# Mutating a nanobody against a Frankia plasmid stabilization protein

The nanobody covers a surface of the Frankia plasmid stabilization protein where a strand runs beside helices. The strand offers backbone hydrogen bonds, while the helices present hydrophobic side chains among charged ones.

Target sequence: MSDLYDVQWSRSARRAIAEELPESVASAVLKLATGPLREEPRRVGKPLHEPFDGLWSARRATYRVIYSIDDDKRLVMIEMVKRRRHSYRP

Starting nanobody: QVQLQESGGGLVQPGGSLRLSCAASGSISSTDIVGWYRQAPGKQREPVAISFNDGSIVYAEPVKGRFTISRDNAQNKVYLQMNSLKPEDTAVYYCWLLKYDSSPESWGQGTQVTVSS

Predicted complex (target, then binder):
Amino acid sequence: MSDLYDVQWSRSARRAIAEELPESVASAVLKLATGPLREEPRRVGKPLHEPFDGLWSARRATYRVIYSIDDDKRLVMIEMVKRRRHSYRP
Amino acid sequence: QVQLQESGGGLVQPGGSLRLSCAASGSISSTDIVGWYRQAPGKQREPVAISFNDGSIVYAEPVKGRFTISRDNAQNKVYLQMNSLKPEDTAVYYCWLLKYDSSPESWGQGTQVTVSS
């Protein structure tokens, strides 16, 4: 019935939430992770290509989340969260 | 929506300890994300400790090794044990909850902690 993924957090991602991101950006990342990323991780972002094969990137105006998807375990691992300085995407 | 109420704040001398409690009006499951934030006068609110849905925990660097977040899901409570308190810890402390189901986050009203001789 539910095809939701579980989400896990790397040490780098947890530190970004607690130390590196403004509160509003951290809140947005947490809401992405507990909702859309669990529901449709392949729709939320785009696959990365060599040399980062197997990773995905969800890009938003103020942040980028790098993650991997394990379908056998129904798991999304959030590997990195980066703050973005520009809201425009080149 | 879950309502949150903090207690346990107060005035304490440097080096002292306090334990903050946060009571939730609804169930807290092990996969919910809970945390404590603080706001000192004239500063932005900042995270202090977060317990993630996967059981992992992160502390802000200034409190690492001195503060401990814990929870009692059976009683719908979240705690923050604060040891070796410093004047720089003076702030209003807020309990925070994000359900693992796309529900809106919840904030408590805050409890004042003052560390002063």

All structures here are computed, so every effect on binding is a prediction, not a measurement. Numbering is sequential along each chain and follows no antibody scheme. Each mutant is compared with the parent sequence, the best design so far.

## p.Ile57Ser and p.Glu105Asp

Ile57 in CDR2 grazes target Arg14, while Glu105 in CDR3 lies against target Lys31 and forms a salt bridge with it. Shortening both is expected to hurt binding.

The Ser57 backbone gains a hydrogen bond to Arg14. Asp105 keeps the salt bridge but loses the packing, suggesting that length matters alongside charge.

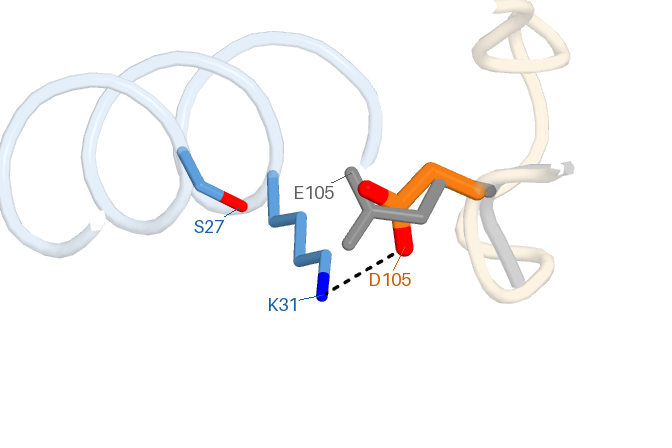
Close-up of p.Glu105Asp, with the old side chain gray, the new one orange, and target Ser27 and Lys31 blue. Each close-up shows one of several predicted models, with close polar atoms joined by dashes; only those that persist from model to model count as bonds in the text.

## p.Ile50Val and p.Asn53Arg

In CDR2, Ile50 brushes target Ile17, and Asn53 hydrogen-bonds to target Trp9 and the Val7 backbone. Predicted binding is greatly reduced.

No reliable binding mode emerges. Arginine may be too long to replace the small amide against the strand, although Val50 could contribute.

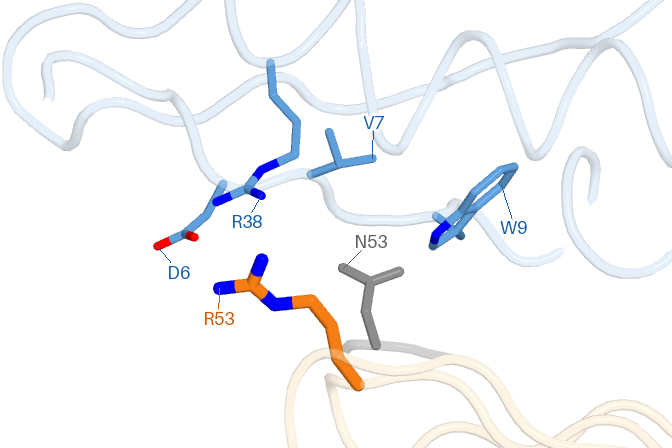
The p.Asn53Arg mutation, overlaid on the parent pose near target Val7 and Trp9.

## p.Ile33Leu and p.Ser102Gly

Ile33 in CDR1 lightly contacts target Leu30 and Thr34; Ser102 in CDR3 skims target Thr34, Gly35 and Glu39. The pair is computed to be favorable and enters the parent sequence.

Leu33 keeps the same light contacts, Gly102 grazes only Thr34, and nanobody Phe52 loses its packing against target Leu30. These contacts do not explain the gain, though glycine may let the loop bend more comfortably.

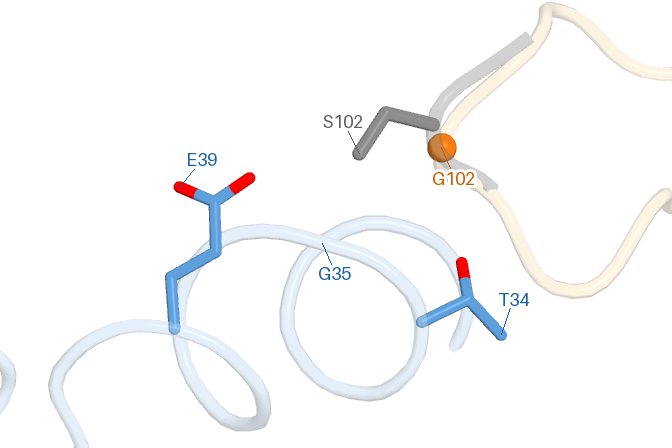
The p.Ser102Gly mutation beside target Thr34, Gly35 and Glu39.

## p.Leu33Ser, p.Asp54Met and p.Asp101Ser

Leu33 and CDR3's Asp101 sit loosely by target Thr34. Asp54 in CDR2 rests against target Gln8 and hydrogen-bonds to the Trp9 backbone. This mutant is expected to reduce affinity sharply.

Its placement is uncertain. Methionine cannot reproduce aspartate's polar bond to the strand, which is one possible cause.

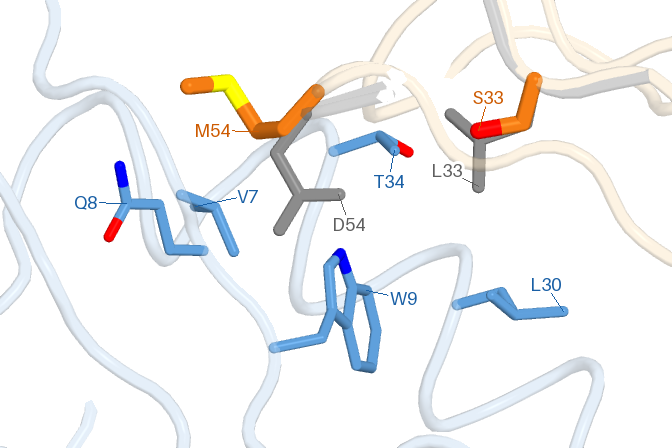
Overlay of p.Asp54Met and p.Leu33Ser on the parent pose, with target Gln8, Trp9 and Leu30.

## p.Ser56Tyr and p.Tyr100Glu

Ser56 in CDR2 touches target Arg14. Tyr100 in CDR3 packs against target Thr34 and Arg38, hydrogen-bonding to Arg38 and the Val7 backbone. The mutations are computed to be strongly unfavorable.

There is no dependable pose to inspect. Glutamate complements arginine's charge but probably cannot replace the ring's packing, and Tyr56 may add crowding.

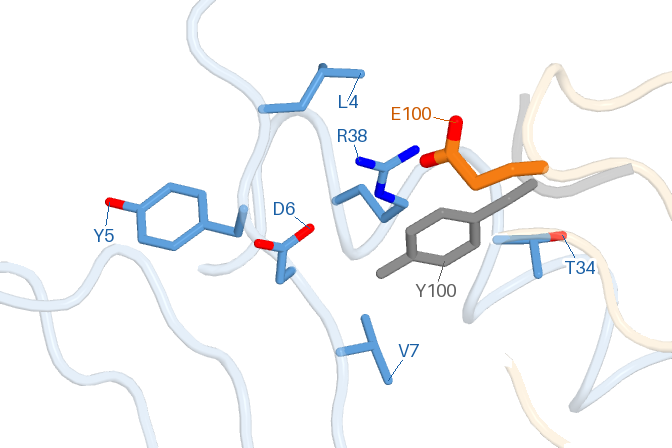
The p.Tyr100Glu mutation on the parent pose, near target Val7, Thr34 and Arg38.

## p.Asn53Phe, p.Tyr100Asp and p.Gly102Met

Asn53 and Tyr100 both bond to the backbone of target Val7, and Gly102 just reaches target Thr34. Replacing them is expected to hurt binding badly.

The complex cannot be modeled confidently, plausibly because both CDR2 and CDR3 give up hydrogen bonds to the strand.

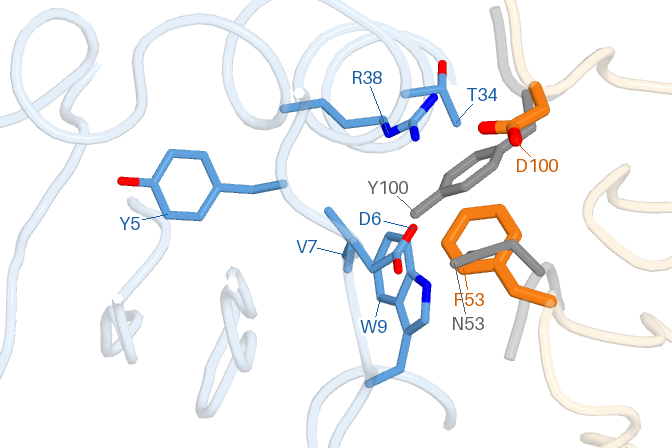
Overlay of p.Tyr100Asp and p.Asn53Phe on the parent pose, with target Val7, Trp9 and Arg38.

## p.Ile57Tyr, p.Lys99Asn and p.Ser103Gly

Ile57 grazes target Arg14. In CDR3, Lys99 brushes target Thr34 and Ser103 has no lasting contact. Predicted binding is improved, and all three mutations are carried forward.

The Tyr57 backbone hydrogen-bonds to Arg14, while Asn99 and Gly103 add no contacts. In the nanobody framework, Arg45 gains packing against target Glu23, and Lys64 a salt bridge with target Glu19. The benefit may come from a subtle reseating of the nanobody, but no single mutation can be credited.

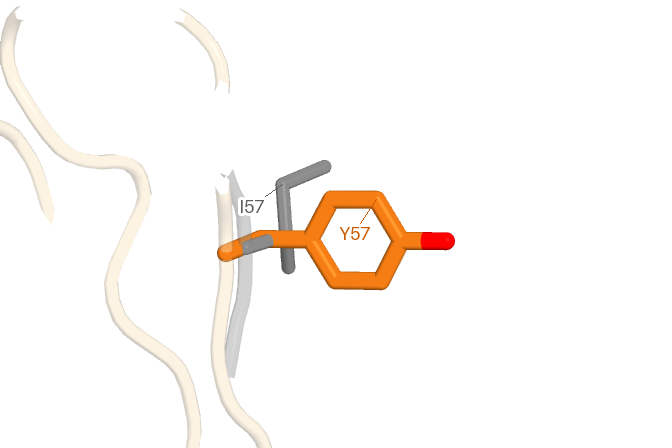
The p.Ile57Tyr mutation, with no target residue near enough to draw.

## p.Phe52Trp, p.Asp54Gly and p.Glu105Ser

Phe52 in CDR2 nestles against target Trp9, Arg14 and Ile17. Asp54 holds the strand, and Glu105 engages target Ser27 and Lys31. This combination is computed to be highly unfavorable.

No convincing pose results. Tryptophan may overfill the phenylalanine site, while the other mutations remove carboxylates that bonded to the target.

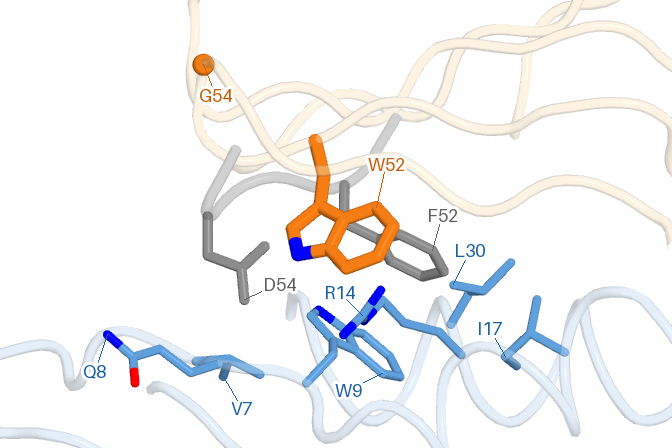
Overlay of p.Phe52Trp and p.Asp54Gly on the parent pose, with target Gln8, Trp9 and Ile17.

## p.Phe52Met, p.Leu98Ile and p.Asp101Thr

Phe52 covers the patch around target Trp9, CDR3's Leu98 meets target Leu30, and Asp101 skims target Thr34. Predicted binding is severely reduced.

The mutant's orientation is unresolved. Positions 52 and 98 stay hydrophobic, so their shape may matter too.

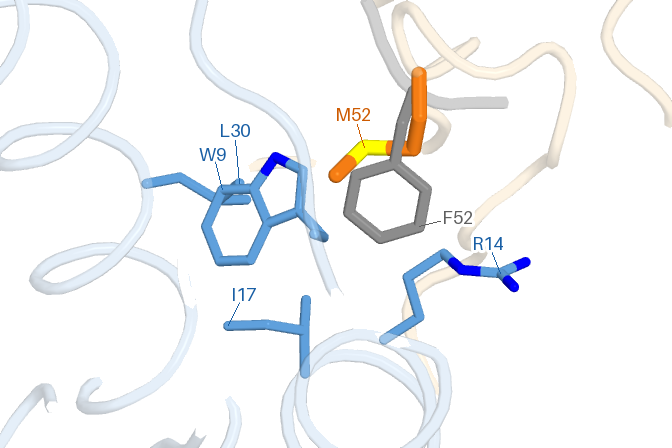
The p.Phe52Met mutation among target Trp9, Arg14, Ile17 and Leu30.

## p.Asn53Asp and p.Tyr100Trp

Asn53 and Tyr100 share the target Val7 backbone as a partner. Exchanging them for chemical relatives is expected to reduce affinity greatly.

The modeled arrangement is unreliable. Aspartate lacks asparagine's hydrogen-bond donor and tryptophan lacks tyrosine's hydroxyl, so either could loosen the hold on the strand.

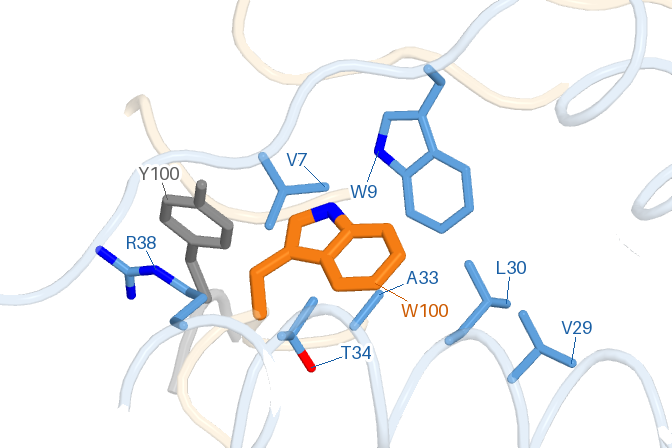
The p.Tyr100Trp mutation on the parent pose, near target Val7, Thr34 and Arg38.

## p.Tyr57Thr and p.Gly102Arg

The Tyr57 backbone bonds to target Arg14, and Gly102 now makes a backbone-to-backbone hydrogen bond with target Thr34. These mutations are expected to hurt binding substantially.

Arg102 packs against target Glu39 and forms a salt bridge, but both backbone bonds disappear, as does nanobody Arg45's packing against target Glu23. The new charge pair apparently cannot repay those losses.

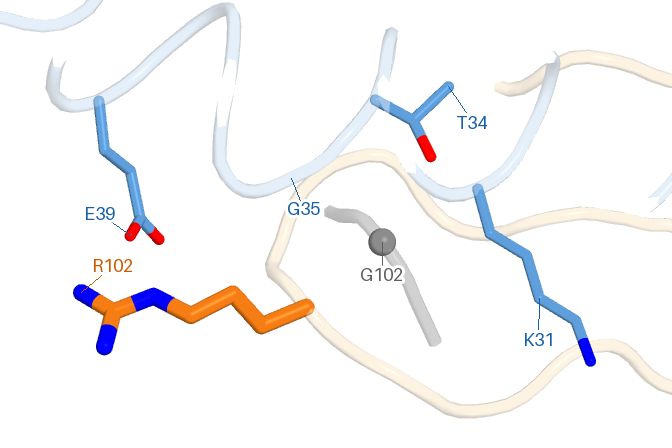
The p.Gly102Arg mutation beside target Thr34 and Glu39.

## p.Tyr100Arg and p.Gly102Pro

Tyr100 and Gly102 hold CDR3 against target Thr34, with Tyr100 also contacting target Arg38. The mutant is computed to be very unfavorable.

It has no trustworthy pose. Arg100 may repel Arg38, and proline restricts the backbone while removing its amide hydrogen.

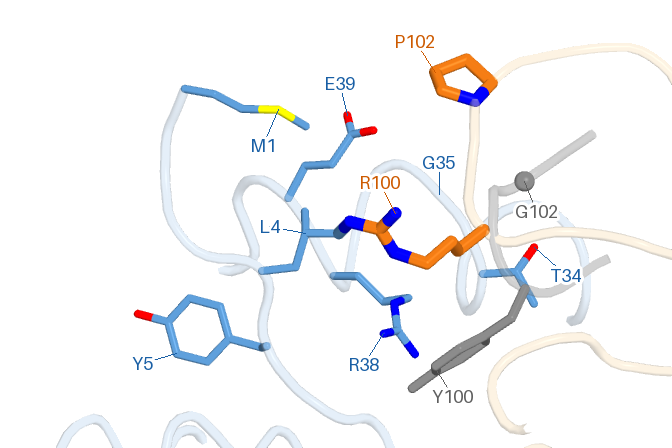
The p.Tyr100Arg and p.Gly102Pro mutations near target Tyr5, Thr34 and Arg38.

## p.Phe52Trp, p.Tyr57Gly and p.Tyr100Arg

Phe52 and Tyr57 contact target Arg14, while Tyr100 spans target Val7 and Arg38. Predicted binding is again greatly reduced.

New contacts cannot be assigned with confidence. Trp52 and Arg100 each recur from unfavorable mutants, casting suspicion on both without isolating either.

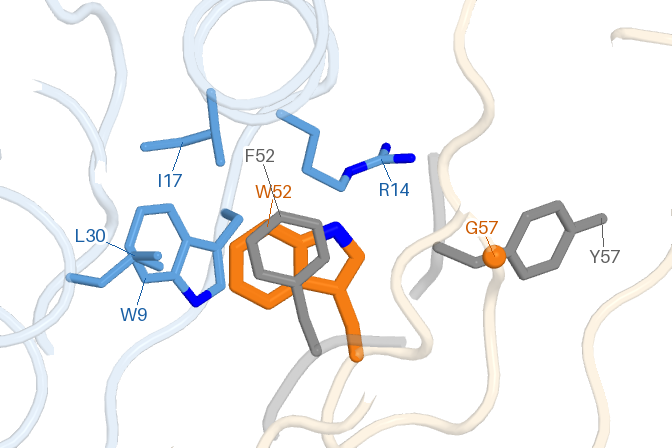
Overlay of p.Phe52Trp and p.Tyr57Gly on the parent pose, with target Trp9, Arg14 and Ile17.

## p.Leu98Ser and p.Tyr100Gln

Leu98 leans on target Leu30, and Tyr100 on target Thr34 and Arg38. Smaller, polar replacements are expected to reduce affinity steeply.

The nanobody finds no clear position, perhaps because CDR3 loses the nonpolar surface that covered the helix.

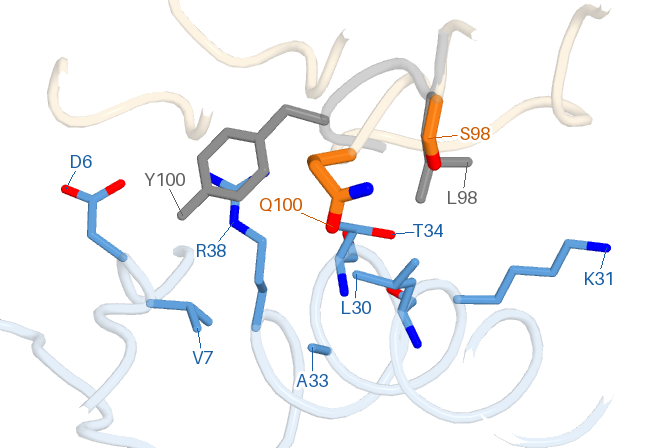
Overlay of p.Tyr100Gln and p.Leu98Ser on the parent pose, with target Leu30, Thr34 and Arg38.

## p.Ser56Leu and p.Glu105Asp

Ser56 touches and hydrogen-bonds to target Arg14. Glu105 hydrogen-bonds to target Ser27 and pairs with Lys31. The result is computed to be strongly unfavorable.

Leu56 retains only packing, and Asp105 only the salt bridge. Nanobody Asp54 also releases target Gln8 and Trp9, and nanobody Arg45 loses packing against target Glu23. Leucine's bulk may push CDR2 off the strand.

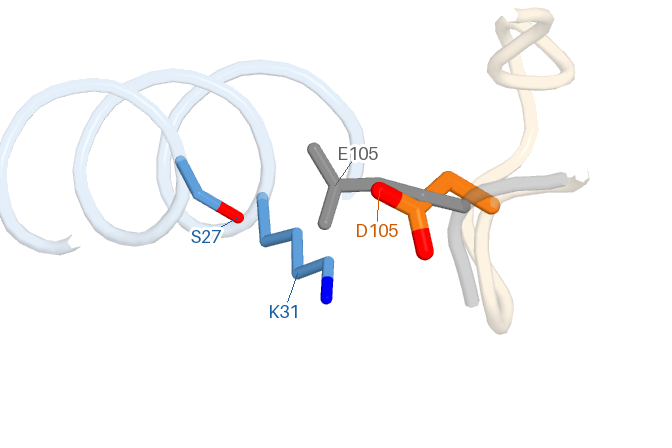
The p.Glu105Asp mutation beside target Ser27 and Lys31.

## p.Ser56Met, p.Tyr100Phe and p.Asp101Gly

Ser56 bonds to target Arg14, Tyr100 bonds to target Val7, and Asp101 brushes target Thr34. Together, the mutations are expected to hurt binding severely.

The binding mode is uncertain. Phenylalanine keeps the ring without the hydroxyl, hinting that this group matters, though the accompanying mutations could be responsible.

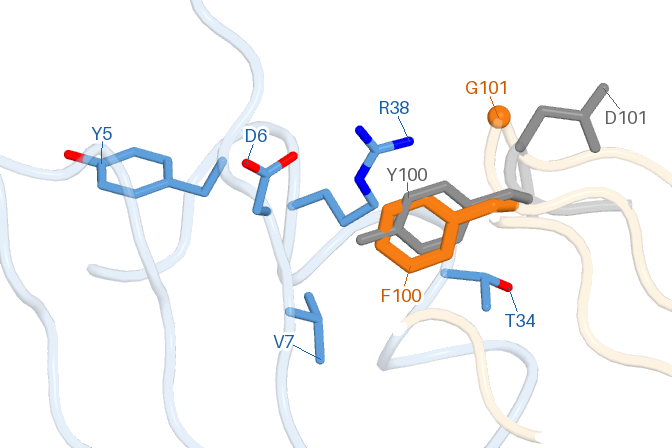
The p.Tyr100Phe and p.Asp101Gly mutations near target Val7, Thr34 and Arg38.

## The resulting nanobody

The best design carries p.Ile33Leu, p.Ile57Tyr, p.Lys99Asn, p.Ser102Gly and p.Ser103Gly. Its predicted binding is greatly improved over the start, and its interface is modeled with confidence.

Final sequence: QVQLQESGGGLVQPGGSLRLSCAASGSISSTDLVGWYRQAPGKQREPVAISFNDGSYVYAEPVKGRFTISRDNAQNKVYLQMNSLKPEDTAVYYCWLLNYDGGPESWGQGTQVTVSS

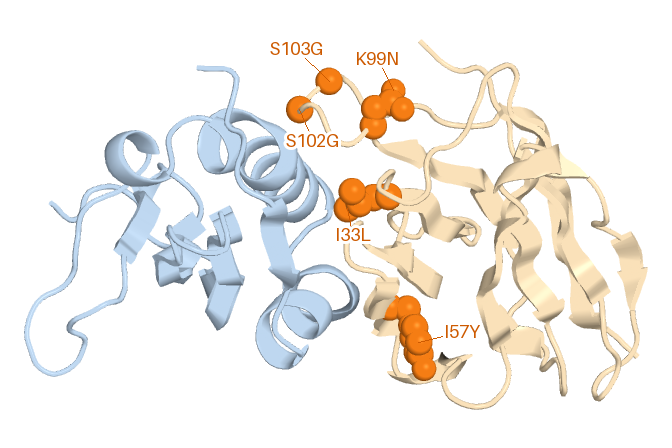
The final complex, with the target pale blue, the nanobody pale orange and the mutated side chains as orange spheres.

## What this target wants from a binder

The predictions favor keeping the nanobody's hydrogen bonds to the target strand, made by compact, polar Asn53 and Asp54 and by aromatic Tyr100. They also favor well-fitted hydrophobic side chains: Phe52 against target Trp9 and Ile17, and Trp96 and Leu98 against target Leu30.

Around this core, small Ser56 suits target Arg14, and Glu105 has the reach for target Ser27 and Lys31. Positively charged framework residues Arg45 and Lys64 pair with target Glu23 and Glu19, respectively.

The predicted gains come from positions with little initial contact, and both include a new CDR3 glycine. Because mutations always come in groups, individual preferences remain inferences. The predictions argue against replacing nanobody Phe52, Asn53, Asp54, Leu98 or Tyr100, enlarging Ser56 or Gly102, and shortening Glu105.